The target is a cyclase from Nonomuraea, possibly a single domain of it.

Target sequence: MQRTLIVAKMDAANADAVAALFAKSDASELPHLIGASRRTLFRFHDLYFHLVEAGEDITDGLYKARSTELYKELNTGLSEFISPYDPNWREPKDAMATPFYHWEA

Starting nanobody, numbered sequentially along its chain: QVQLVESGGGLVQAGGSLRLSCAASESLSSIFAMGWFRQAPGPEREFVATIIISNGRAYYRNSVKGRFTISRDNAKNTVYLQMNNMKPEDTAVYYCAAIPRSEVTTRGGFRYWGQGTQVTVSS

Folding the sequences together gives this model.
Amino acid sequence: MQRTLIVAKMDAANADAVAALFAKSDASELPHLIGASRRTLFRFHDLYFHLVEAGEDITDGLYKARSTELYKELNTGLSEFISPYDPNWREPKDAMATPFYHWEA
Amino acid sequence: QVQLVESGGGLVQAGGSLRLSCAASESLSSIFAMGWFRQAPGPEREFVATIIISNGRAYYRNSVKGRFTISRDNAKNTVYLQMNNMKPEDTAVYYCAAIPRSEVTTRGGFRYWGQGTQVTVSS
Repeated sequence: MQRTLIVAKMDAANADAVAALFAKSDASELPHLIGASRRTLFRFHDLYFHLVEAGEDITDGLYKARSTELYKELNTGLSEFISPYDPNWREPKDAMATPFYHWEA
Repeated sequence: QVQLVESGGGLVQAGGSLRLSCAASESLSSIFAMGWFRQAPGPEREFVATIIISNGRAYYRNSVKGRFTISRDNAKNTVYLQMNNMKPEDTAVYYCAAIPRSEVTTRGGFRYWGQGTQVTVSS
């Protein structure tokens, strides 16, 4: 199981709106196009954490999906609520956390 | 385990209107979101509209914005889809779907579905 963690800023009051945007998107082909198996969204103060789990690294699938209307619609909707944590952000990889430990029972 | 029952489908001429209803087996207060999806002949069910029950915020497929309105009636445990200025391309089976509040952070997604109601728009 591969994990991708995306970190950004979000006002906590917008969590329901963001969850609903993902719920409608997750009912489409978009998660299949990216290769995502599970999605969990977390908020903490003004921070947004987006954990994606997949059988393989999703980076290539994500970058291919960026040209689709499904992705553009989701991204446009999210842009009202989600903003970069790093002001030098330029592309999706810039929001991805680097893993440095993993354990399984 | 929410059960959903759609009604209000039928035949309408282009430019006409229909209102679909979706009755939930539980209080809407126990539901995070409800939505409408549709399936024409072809492989994919497509998103039409969704509403966040707690605050009424709605999202629409671009092709129905300005023509369709989703709304809720908490007293009747019912969500509506008002469809105006209907077009032949709106012809589909319309499905109601729901996300129980208790499942938003566990299983998530639209997992509870009605049986569907046929909407046919004649030219």

Every effect reported here rests on a model's assessment of the interface, so structures and outcomes alike are computed, not measured.

Q: The binder's Phe32, in CDR1, rests against the target's Asp16, Ala19 and Ala20. Does F32Q make the binder less sticky in the prediction?

A: Yes, much less, and the model finds no reliable pose. Polar glutamine probably cannot replace a ring lying over small, nonpolar alanines. The starting design remains the incumbent, the best so far.

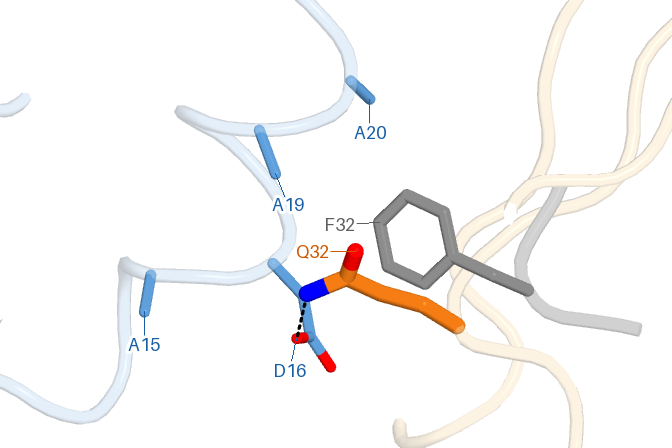
F32Q beside the target's Asp16, Ala19 and Ala20, with the old side chain gray, the new one orange and target residues blue. Here and below, any dashes link polar atoms that lie close in one sampled model; the discussion ignores those that don't recur across predictions.

Q: The binder's Ser54 (CDR2) grazes the target's Asp16, and its Ile99 (CDR3) grazes Ala23. What is the predicted verdict on S54D with I99P?

A: Very detrimental, with no dependable pose. Aspartate may repel Asp16 and proline may distort CDR3, but their effects cannot be separated.

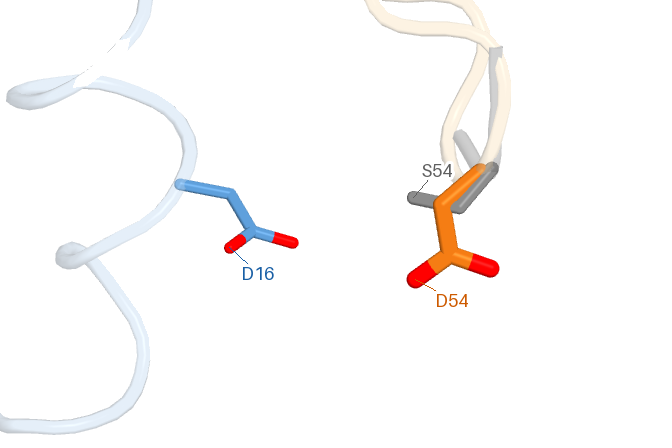
S54D near the target's Asp16, with the mutant laid onto the earlier design's pose.

Q: The binder's Tyr59, in CDR2, hydrogen-bonds to the backbone of the target's Ala17 and contacts Ala17, Ala20, Leu21 and Lys24. Is predicted binding better or worse after Y59F?

A: Better, and this mutant becomes the incumbent. The pose shifts, and Phe59 gives up the hydrogen bond and Lys24, keeps the other contacts and gains Phe81. The binder's Phe32 leaves Ala20, while its Glu44 moves away from the target's like-charged Glu29. A purely nonpolar ring may suit this hydrophobic patch better.

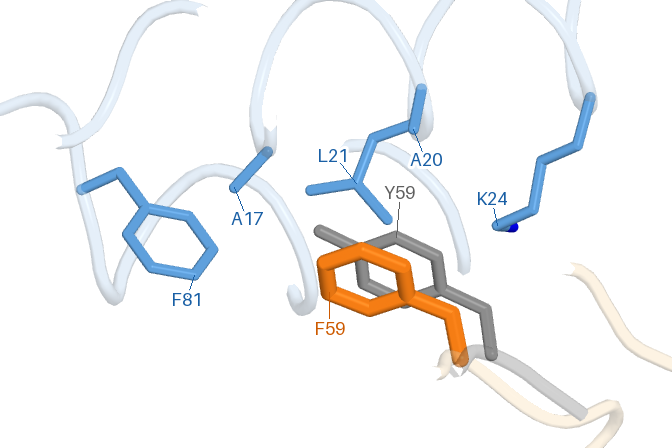
Y59F among the target's Ala17, Ala20, Leu21, Lys24 and Phe81.

Q: The binder's Gly109, in CDR3, has no consistent contact with the target. Assume G109D is introduced. Is binding predicted to drop?

A: Yes, steeply, and no trustworthy pose emerges. Contacts do not explain this. The loop may need glycine's flexibility, or the new charge may clash with the target's nearby Asp26.

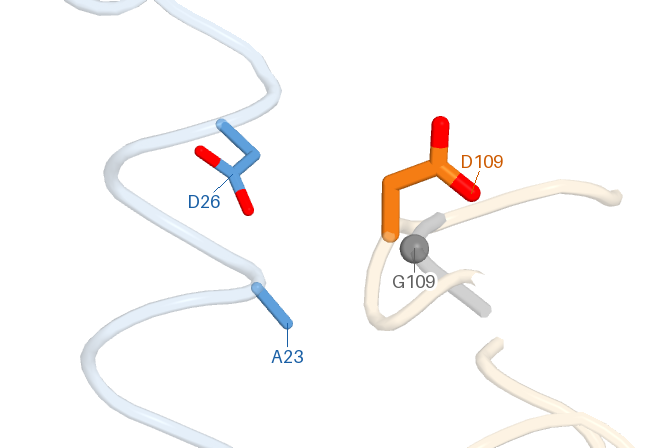
G109D near the target's Ala23 and Asp26, with the mutant laid onto the earlier design's pose.

Q: The binder's Phe32 now meets the target's Asp16 and Ala19, while its Phe59 meets Ala17, Ala20, Leu21 and Phe81. Does F32I with F59M damage the modelled interface?

A: Yes, binding likely suffers badly. Ile32 keeps both partners, but Met59 retains only Ala20 and Leu21. In a shifted pose, the binder's Ser54 hydrogen-bonds to Asp16, its Arg101 forms a salt bridge there, and its Ile99 meets Ala23. These gains apparently cannot offset losing two flat rings, though neither mutation can be blamed individually.

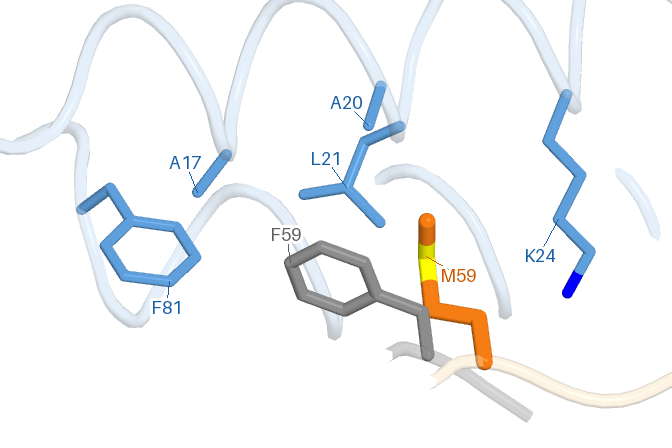
F59M among the target's Ala17, Ala20, Leu21, Lys24 and Phe81.

Q: With F32P replacing the binder's ring on the target's Asp16 and Ala19, is the binder predicted to become less sticky?

A: Yes, far less. Pro32 only brushes Asp16. The binder shifts, bringing its Ile99 onto Ala20 and Ala23 and its Glu44 back near Glu29. Proline probably covers too little surface and may also bend CDR1.

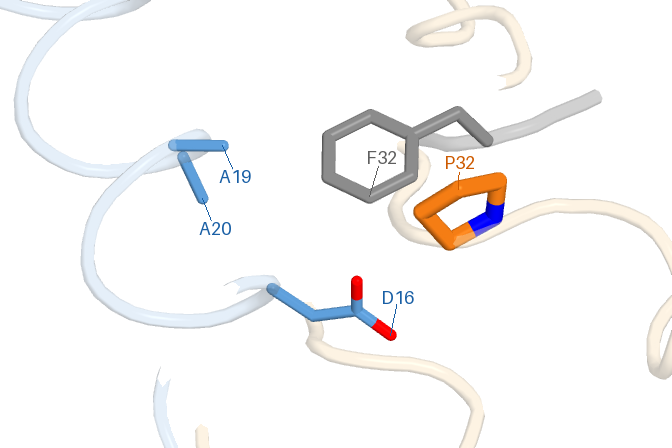
F32P beside the target's Asp16, Ala19 and Ala20.

Q: The binder's Phe110, in CDR3, lies against the target's Ala23 and Lys24. What is the computed verdict on F110I?

A: Strongly detrimental, and the model cannot place the binder with confidence. Isoleucine is also hydrophobic, so the ring's reach and flat shape probably matter.

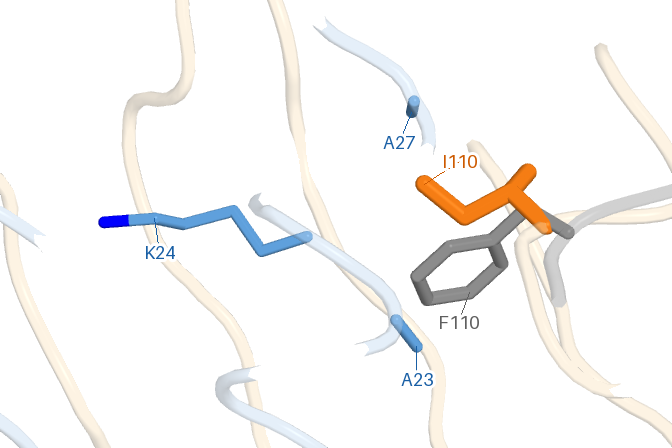
F110I near the target's Ala23, Lys24 and Ala27.

Q: F32Y adds a hydroxyl to the binder's ring that contacts the target's Asp16 and Ala19. Is binding expected to be better or worse?

A: Much worse. Tyr32 ends up farther along the target, only skimming Ala23, Lys24 and Ala27. The original site may have no room or partner for the hydroxyl.

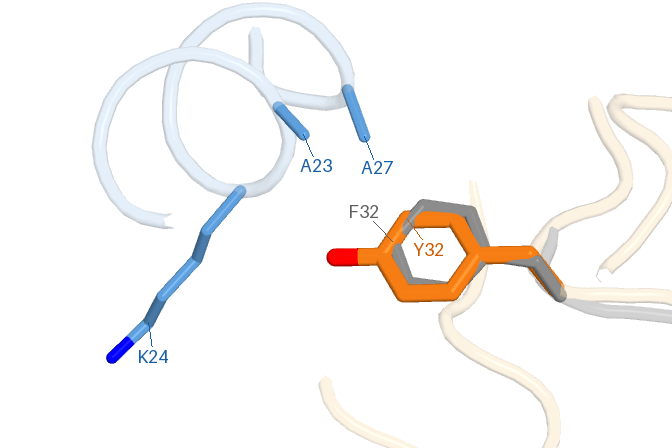
F32Y near the target's Ala23, Lys24 and Ala27, with the old binder laid onto the new pose.

Q: Suppose F32W puts a larger ring where the binder's Phe32 meets the target's Asp16 and Ala19. Is binding predicted to drop?

A: Yes, sharply. Trp32 keeps both contacts and adds Ala20, and Asp16 gains a hydrogen bond from the binder's Asn55 and a salt bridge from its Arg57. These contacts do not explain the loss, but the pose shifts, so the extra bulk may disturb the overall fit.

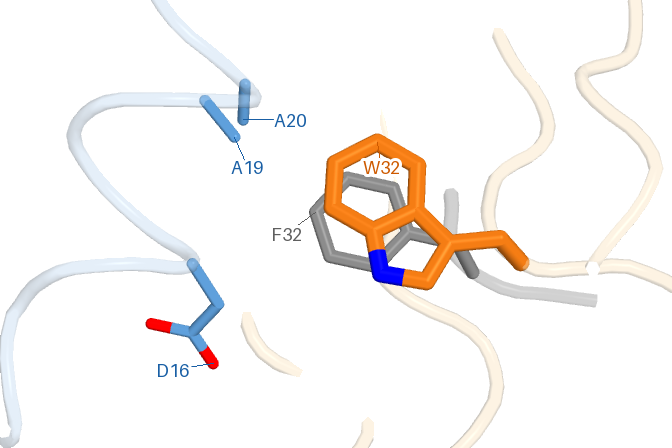
F32W beside the target's Asp16, Ala19 and Ala20.

Q: The binder's Ile52, in CDR2, sits against the target's Asp16 and Ala20. Does I52F harm the predicted interface?

A: Yes, severely, leaving no credible pose. The space against this target helix is probably too tight for a ring.

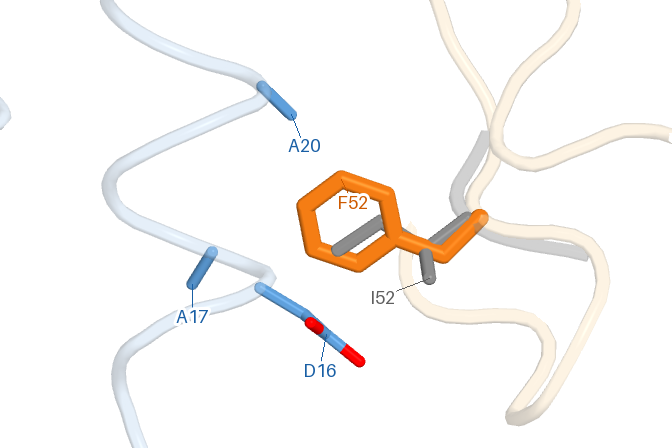
I52F near the target's Asp16, Ala17 and Ala20.

Q: The binder's Ile99 makes only glancing contact with the target's Ala23. Does I99L make the binder less sticky in the model?

A: No, it is predicted to be stickier and becomes the incumbent, keeping Y59F. Leu99 still just grazes Ala23, so its own contacts do not explain the gain. The binder's Phe32 regains Ala20, although its Glu44 again approaches Glu29. Leucine's different branching may help the loops settle.

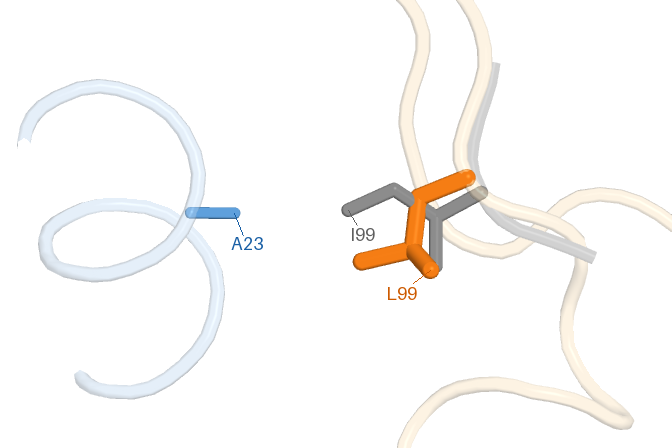
I99L near the target's Ala23.

Q: In the incumbent, the binder's Arg57 (CDR2) forms a salt bridge with the target's Glu80 and leans on Phe81. What is the predicted verdict on R57S?

A: Roughly neutral, so the incumbent stays. Ser57 makes no lasting contact. The salt bridge probably adds little, as is common where water competes for the charges.

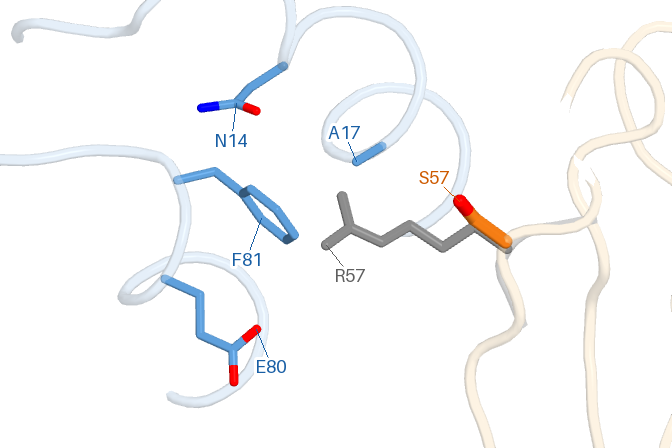
R57S near the target's Asn14, Ala17, Glu80 and Phe81.

Q: The binder's Ala33, in CDR1, has no stable target contact, and its Phe110 touches the target's Ala23 and Lys24. Is predicted binding better or worse after A33V with F110Y?

A: Better, and both mutations join the incumbent. Val33 reaches Ala20, while Tyr110 keeps the same partners. Valine may fill a small gap as tyrosine preserves the ring, but neither is tested alone, so the credit belongs to the pair.

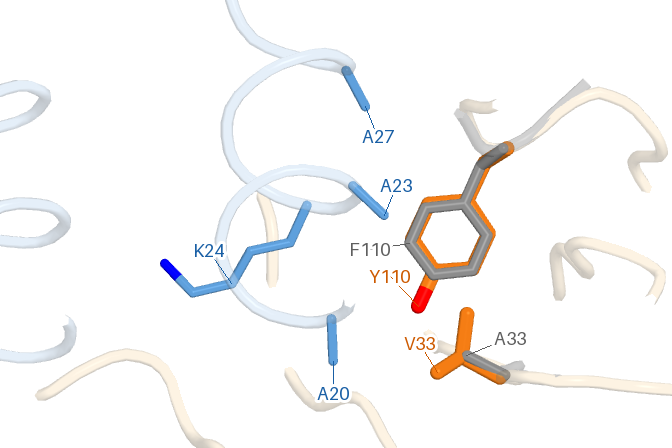
A33V and F110Y beside the target's Ala20, Ala23, Lys24 and Ala27.

Q: Assume R57D reverses the charge of the binder's Arg57, which pairs with the target's Glu80 and touches Phe81. Is binding predicted to drop?

A: No, it is predicted to stay about level, and Arg57 is retained. Asp57 has no persistent contact and may be too short for repulsion from Glu80 to matter. As with serine, losing arginine seems to cost little.

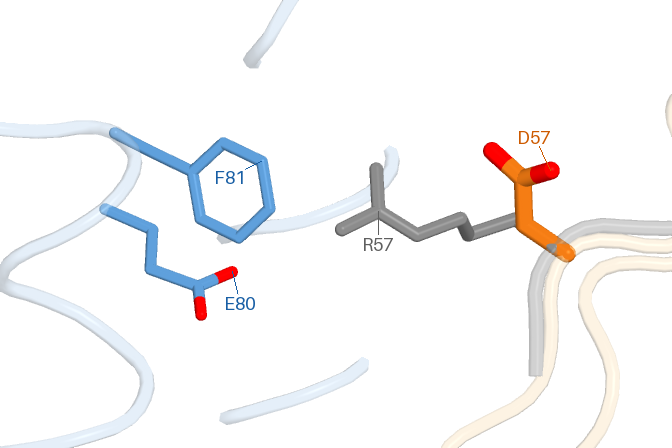
R57D near the target's Glu80 and Phe81.

Q: The binder's Ser54 lightly touches the target's Asp16. Does S54T damage the modelled interface?

A: No, binding likely holds, and the incumbent is unchanged. Thr54 touches Asp16 just as lightly, so the added methyl group apparently has little to do.

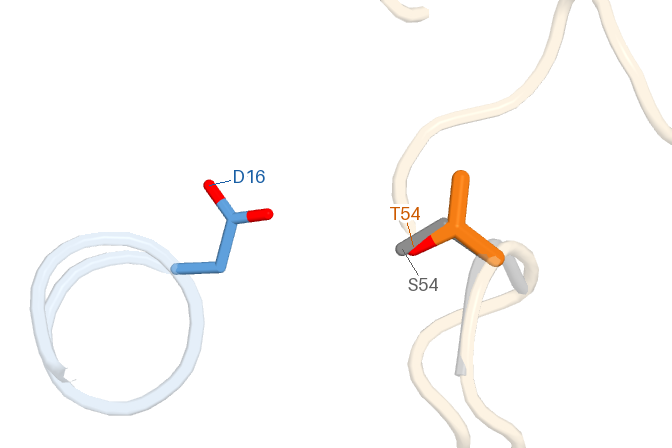
S54T near the target's Asp16.

Q: The binder's Ile52 now contacts the target's Asp16, Ala17 and Ala20, and its Phe59 contacts Ala17, Ala20, Leu21 and Phe81. Is the mutant with I52L and F59H predicted to be less sticky?

A: Yes, less sticky, so neither mutation is kept. Leu52 holds only Asp16 and His59 only Leu21, although the binder's Thr50 picks up Lys24. Uncovering the alanines and Phe81 probably costs hydrophobic packing, but each mutation's share is unknown.

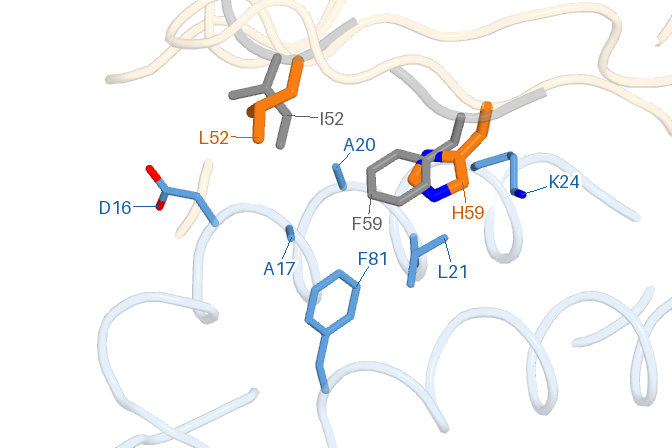
I52L and F59H among the target's Asp16, Ala17, Ala20, Leu21, Lys24 and Phe81.

The best design overall carries A33V, Y59F, I99L and F110Y. It has a confidently modelled interface and is predicted to bind far better than the starting nanobody.

Final sequence: QVQLVESGGGLVQAGGSLRLSCAASESLSSIFVMGWFRQAPGPEREFVATIIISNGRAFYRNSVKGRFTISRDNAKNTVYLQMNNMKPEDTAVYYCAALPRSEVTTRGGYRYWGQGTQVTVSS

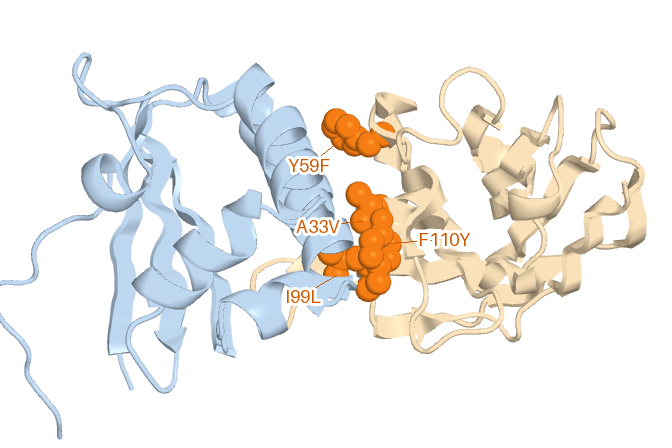
The final complex, with the target pale blue, the binder pale orange and side chains that differ from the start as orange spheres.

The predictions favor closely fitted, largely nonpolar side chains over the target's alanine-rich helical surface from Asp16 to Ala27, together with neighboring Phe81. On the binder, they favor phenylalanine at 32 over Asp16, Ala19 and Ala20, compact isoleucine at 52, and phenylalanine at 59 over Ala17, Ala20, Leu21 and Phe81. They also favor an aromatic ring at 110 against Ala23 and Lys24, with tyrosine there and valine at 33 supported as a pair. Leucine is preferred to isoleucine at 99, probably for an indirect reason.

The binder's framework residues Phe37 and Phe47 cover Ala27 and Lys24, and its Glu44 remains near the like-charged Glu29, but none of these three is tested. Position 57 tolerates serine or aspartate, and 54 tolerates threonine.

The predictions argue against replacing Phe32, even with another aromatic, and against a ring at 52, isoleucine at 110 or aspartate at 109. They also disfavor the pairs S54D with I99P, F32I with F59M, and I52L with F59H. Extra hydrogen bonds and salt bridges to Asp16 do not rescue the mutants that gain them, which suggests that shape and hydrophobic fit come first on this surface.